# A minibinder against a bacterial recombinase

The target was a bacterial recombinase, or possibly one domain of it. Its binding site combined a strand surface bearing tyrosine and isoleucine with a helical stretch rich in proline, methionine and tyrosine.

Target sequence: MEKLDKIFSEYVRIRDADANGYVHCYCCGYPIHWTNAQAMHFMNRRHLGTRFNEENVNAGCPPCNMYQNGNLEAYEAHLIREYGDSIIEKLTMLKTTVTKFAPYEIEEMTKHYKMEVKRLKKEKGL

Starting binder, three helices in 75 residues: QDEMLQLTFRMALEFNRRYGGGPWSPESILRMASRRLREAREAYRDADDDEDRREAKADIEFFRELRRRLREAFA

This is the structural model for those sequences.
């Protein structure tokens, strides 16, 4: 699980970076280089049903991620703006769904995101 | 870890300076750092294995030092 957590975080930060490597924090909009950004979970990271959901995890700055539960209004507003009004209901359902990962599923997800990170770095010149 | 600590500290000061109030007031920033330190100490006490305990200990050290720097900067 630790390897998957690391590569998924890298994927999210690179996915959200522009061609110059800068992320605009999903909560506050502040620009930060992807190497200094953090993967922020809207539904808490402890919930396996949403832990690796790509809509639930977006790049942000350390101060906004530090608040975890305190900046959720801005995060929610941004998610609704991007995905529409139903996104919160979808993530709530996924968060409450009993979710387990077999070892091979963790390995497949890890391989997938390693390939995606490599592809995105090449595409963006990072 | 020292680089992330410095970045977090500098950005907290910048956000206080830029936005001034609400969640970015000195009081709110210090309250949040204290809450995170308390949570890390609880996680350390409640850790089930060595990996979780090491992670909790790293968090304690991070937020203790962050809070110390913030207190000095806001004094």

All structures and binding effects described here were computed, not measured. Each variant carried one substitution and was compared with the template, the best design up to that point.

## The binder's loop and second helix

The first variant changed binder tryptophan 24 to tyrosine. This loop residue had packed against target Pro63 and Tyr67. By the model, the variant was less likely to bind. It had no reliable bound position, so its contacts were uncertain, but the smaller ring may have covered this patch less well.

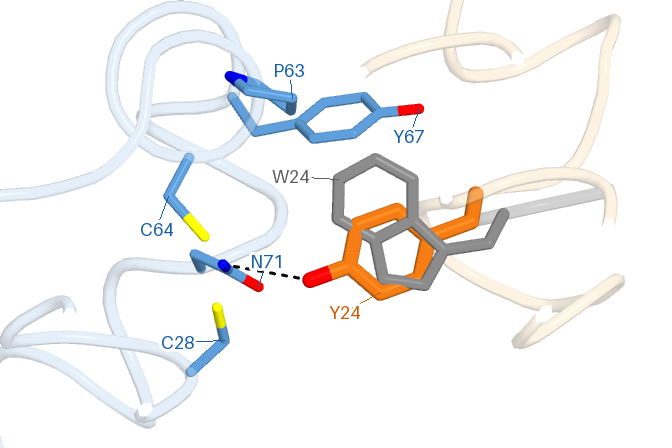
Tryptophan 24 to tyrosine, with the old side chain gray, the new one orange, and target residues including Pro63 and Tyr67 blue. Only one of the repeated predictions is pictured each time, with dashes for its possible hydrogen bonds; only those that persist from model to model count as bonds in the text.

In the second helix, serine 28 to glycine removed a side chain that only grazed target Tyr67. The predicted likelihood of binding fell. The binder could not be placed with confidence, and so faint an original contact offered little explanation.

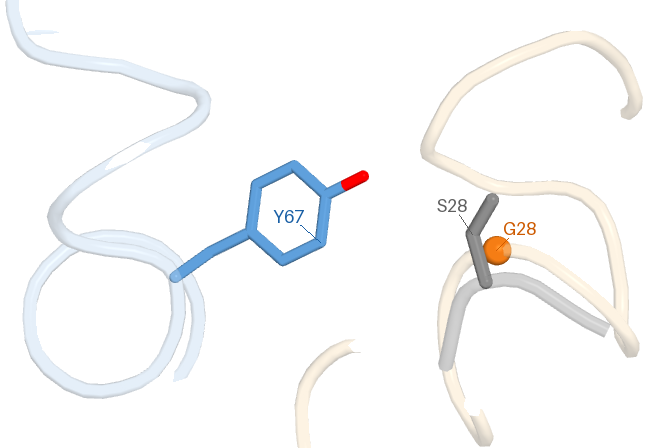
Serine 28 to glycine, beside target Tyr67.

Methionine 32 to phenylalanine altered a residue that lay against target Met66 and Tyr67. This variant was also less likely to bind, by the model. Its placement was uncertain; a rigid ring perhaps fitted worse than a flexible chain.

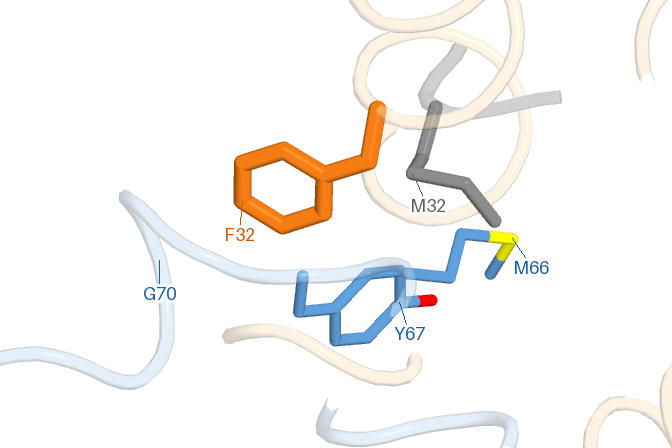
Methionine 32 to phenylalanine, with target Met66, Tyr67 and Gly70.

## The start of the first helix, and the loop

Glutamate 3 to tyrosine replaced a binder residue with no consistent target contact. The model made binding far more likely, and this variant became the template. Tyr3 hydrogen-bonded to target Asn36, while binder Arg36 gained packing against target Gln68. Tyrosine offers both a broad ring and a polar tip, which probably helped anchor this end of the helix.

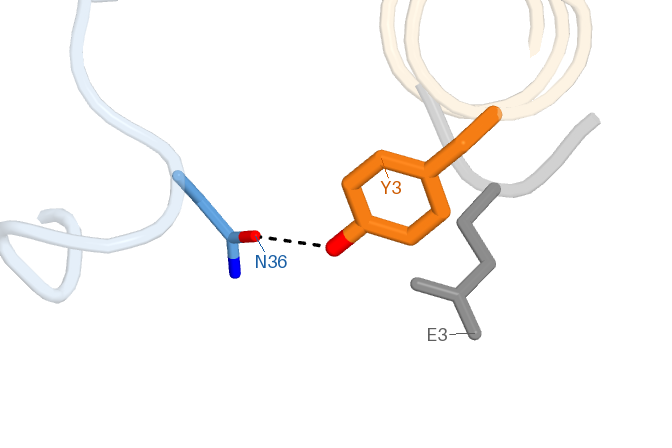
Glutamate 3 to tyrosine, beside target Asn36.

Tryptophan 24 to tyrosine was then tested on the new template, where the tryptophan still rested on target Pro63 and Tyr67. Binding became far less likely, by the model. Again no dependable bound arrangement emerged, suggesting that the large indole ring mattered even with Tyr3 present.

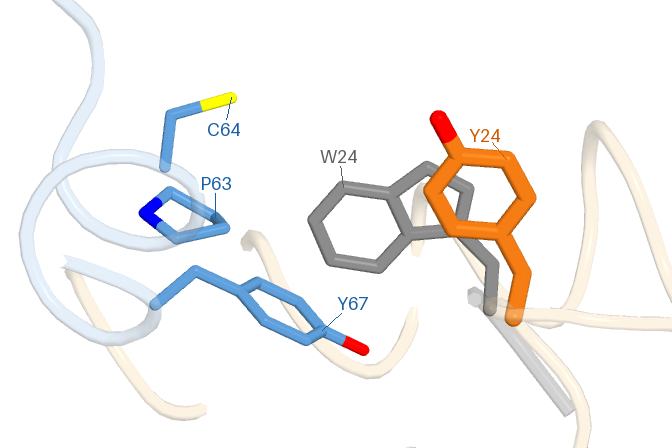
Tryptophan 24 to tyrosine, with the variant laid onto the earlier design's pose beside target Pro63, Cys64 and Tyr67.

Next door, proline 23 to methionine changed a loop residue whose backbone hydrogen-bonded to target Tyr67. The model judged this variant more likely to bind, and it took over as the template. Met23 kept that bond and added packing against target Tyr67 and Asn71. Its longer reach apparently outweighed two losses: binder Met4 left target Gln38, and binder Arg36 lost a hydrogen bond to the backbone of target Asn65.

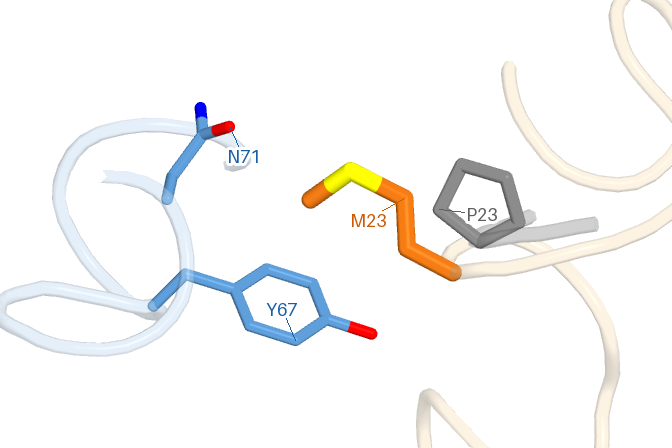
Proline 23 to methionine, with target Tyr67 and Asn71.

## Around target Pro63, Met66 and Tyr67

In the binder's first helix, alanine 12 to leucine enlarged a side chain that had scarcely reached target Pro63 and Met66. Predicted binding became more likely, and the template now carried Leu12 along with Tyr3 and Met23. The leucine packed against both target residues, probably filling nonpolar space that alanine had left open. Binder Leu66 also met target Met66, although binder Met4 lost contact with target Pro62.

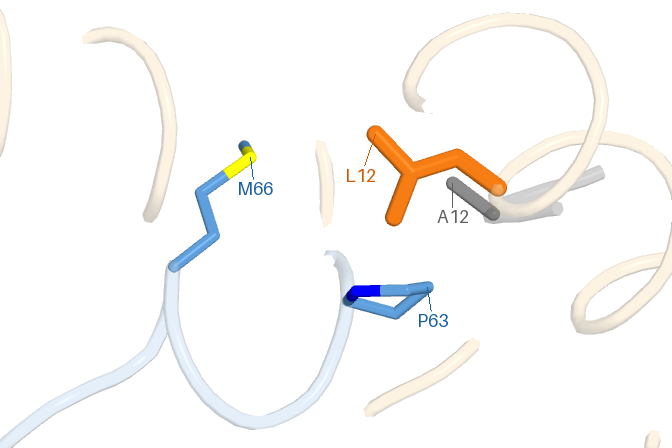
Alanine 12 to leucine, with target Pro63 and Met66.

Isoleucine 29 to tryptophan enlarged a second-helix residue that brushed target Tyr67. By the model, this variant was far less likely to bind. Trp29 still only brushed Tyr67, and the contacts gained elsewhere, including a hydrogen bond from binder Ser28 to that tyrosine, did not explain the drop. The bulky ring may have disturbed the binder's own packing.

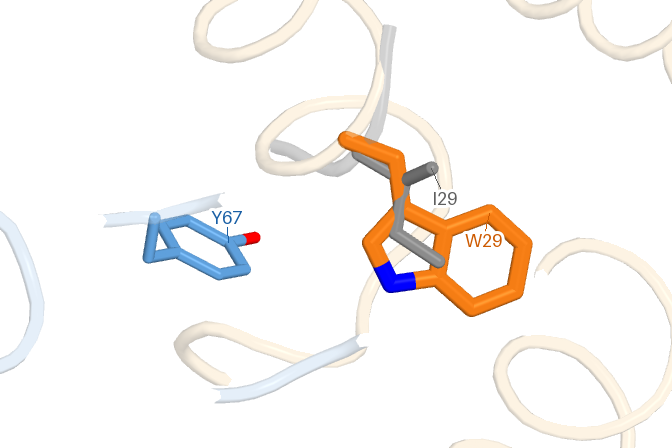
Isoleucine 29 to tryptophan, near target Tyr67.

Serine 28 to glycine was tried on this template too, where the serine's backbone hydrogen-bonded to target Tyr67. The predicted likelihood of binding was essentially unchanged, and the template stayed. Gly28 kept the bond, which needs no side chain, and binder Arg18 gained packing on target Tyr30. The stronger surrounding interface may have absorbed a substitution that the starting design could not.

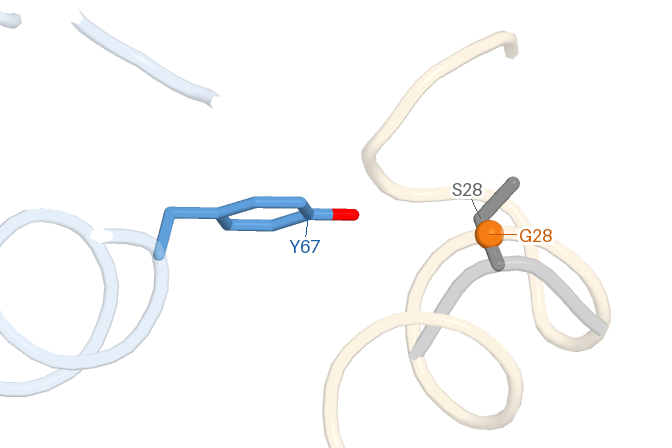
Serine 28 to glycine, shown with target Tyr67.

## Along the first helix

Phenylalanine 15 to tyrosine added a hydroxyl to a binder ring nestled against target Cys28, Tyr30, Cys61 and Pro63. The model found binding about equally likely, so Phe15 stayed. Tyr15 lost the Cys28 contact but kept the others, suggesting that the shared ring did most of the work.

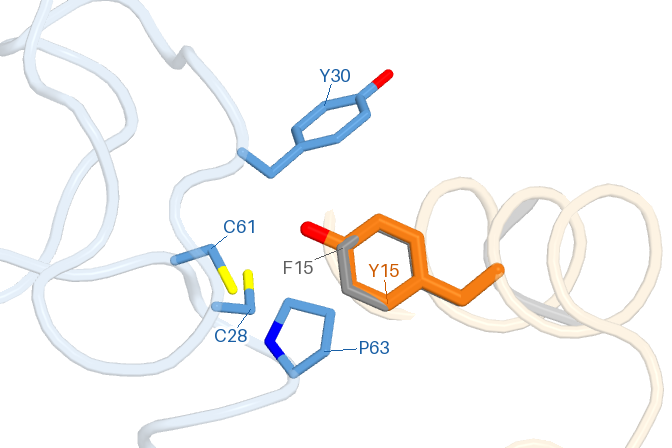
Phenylalanine 15 to tyrosine, with target Cys28, Tyr30, Cys61 and Pro63.

Leucine 7 to glutamate put a charge where the binder had packed against target Asn36. The modelled chance of binding dropped sharply. Glu7 made no lasting target contact, and new packing of binder Glu14 on target Tyr30 did not compensate. A carboxylate favors water and was probably a poor replacement for nonpolar surface here.

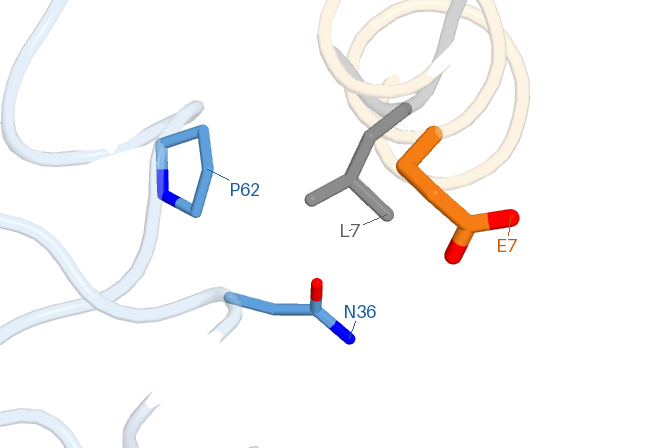
Leucine 7 to glutamate, with target Asn36 and Pro62.

Glutamate 14 to methionine replaced a binder side chain that hydrogen-bonded to target Tyr30. The variant was about as likely to bind as the template, by the model, and was not kept. Met14 packed against Tyr30 instead, apparently an even trade.

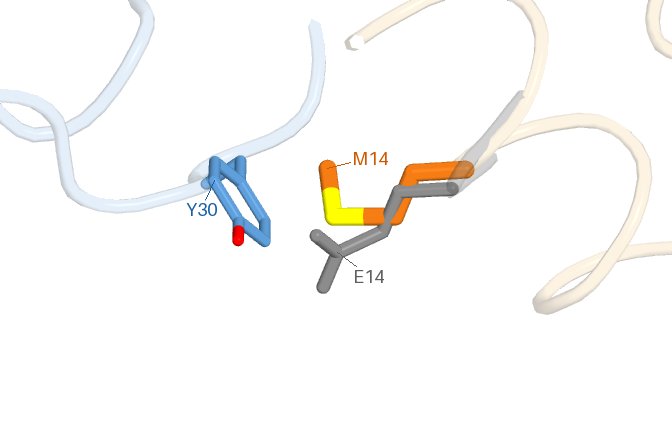
Glutamate 14 to methionine, beside target Tyr30.

Tyrosine 19 to valine shortened a binder residue that had only skimmed target Tyr30. Predicted binding hardly moved, leaving the template in place. Val19 had no persistent target contact, so the original touch probably contributed little.

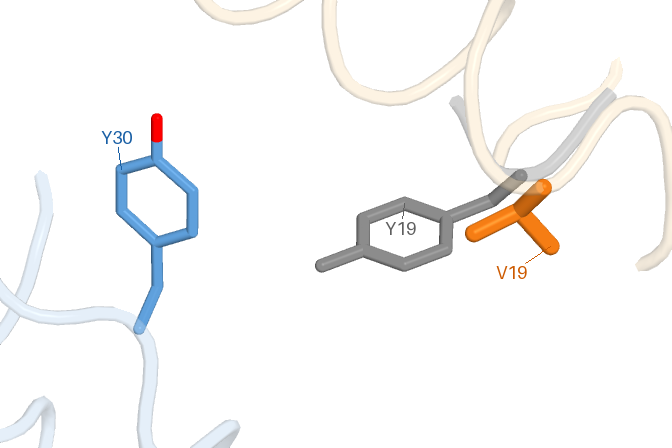
Tyrosine 19 to valine, near target Tyr30.

Leucine 7 to phenylalanine placed a ring at the binder position that rested on target Asn36. By the model, binding was neither more nor less likely, and Leu7 was retained. Phe7 packed against target Ile32, Asn36 and Pro62, and binder Met11 gained contact with target Cys61. Either nonpolar side chain seemed sufficient, and the extra contacts brought no clear benefit.

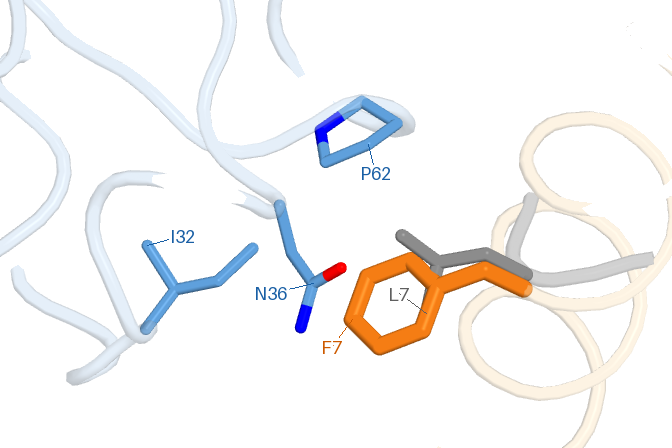
Leucine 7 to phenylalanine, with target Ile32, Asn36 and Pro62.

Glutamate 14 to aspartate shortened the binder's hydrogen-bonding partner for target Tyr30. The likelihood of binding held steady in the model, and the template was unchanged. Asp14 preserved the bond, consistent with a forgiving position.

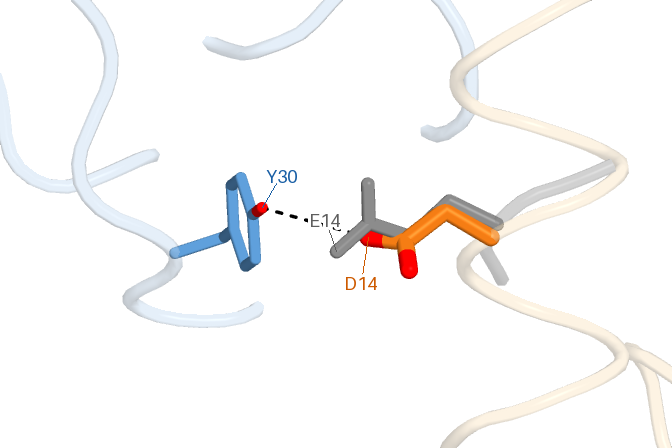
Glutamate 14 to aspartate, beside target Tyr30.

Methionine 11 to phenylalanine altered a binder residue seated among target Tyr30, Ile32, Pro62 and Pro63. The model rated this variant far less likely to bind, and it was set aside. Phe11 touched the same residues. Binder Leu7 and Arg18 gained packing on target Pro62 and Tyr30, respectively, but binder Tyr3 lost its packing on target Asn36. The rigid ring may have shifted the helix where methionine could bend to fit.

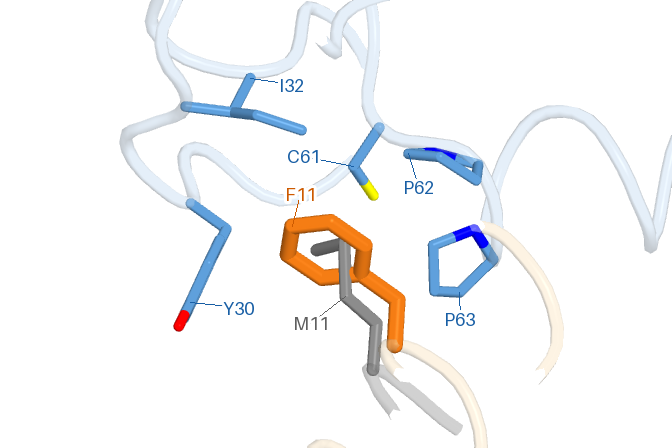
Methionine 11 to phenylalanine, with target Tyr30, Ile32, Cys61, Pro62 and Pro63.

## The whole interface

The best design combined glutamate 3 to tyrosine, proline 23 to methionine and alanine 12 to leucine. By the model, it was far more likely to bind than the starting design, and its interface was predicted with confidence.

Final sequence: QDYMLQLTFRMLLEFNRRYGGGMWSPESILRMASRRLREAREAYRDADDDEDRREAKADIEFFRELRRRLREAFA

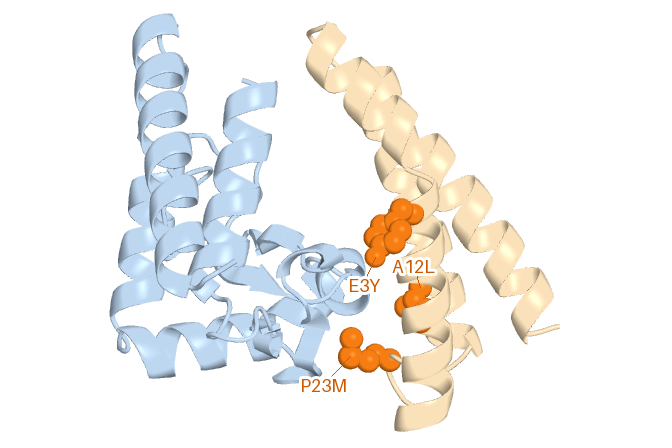
The final complex, with the target pale blue, the binder pale orange, and side chains that differ from the start as orange spheres.

The predictions favored a largely nonpolar grip on target Tyr30, Ile32, Pro62 and Pro63. On the binder, that meant flexible methionine at 11, leucine rather than alanine at 12, and an aromatic ring at 15. Near target Asn36, they favored a hydrogen-bonding tyrosine at binder position 3 and leucine or phenylalanine at 7.

Around target Met66 and Tyr67, the preferred binder residues were methionine at 23, tryptophan at 24 and methionine at 32. Binder Arg35 and Arg36 hydrogen-bonded to the target backbone there, though neither was varied. Binder positions 14 and 19 tolerated the changes tried, while 28 accepted glycine only in the improved template.

The predictions argued against glutamate at binder position 7, the smaller tyrosine ring at 24, and bulky aromatic replacements at 11, 29 and 32. Added size was favored where it reached uncovered target surface, as at 3, 12 and 23, but more contacts alone did not make predicted binding more likely.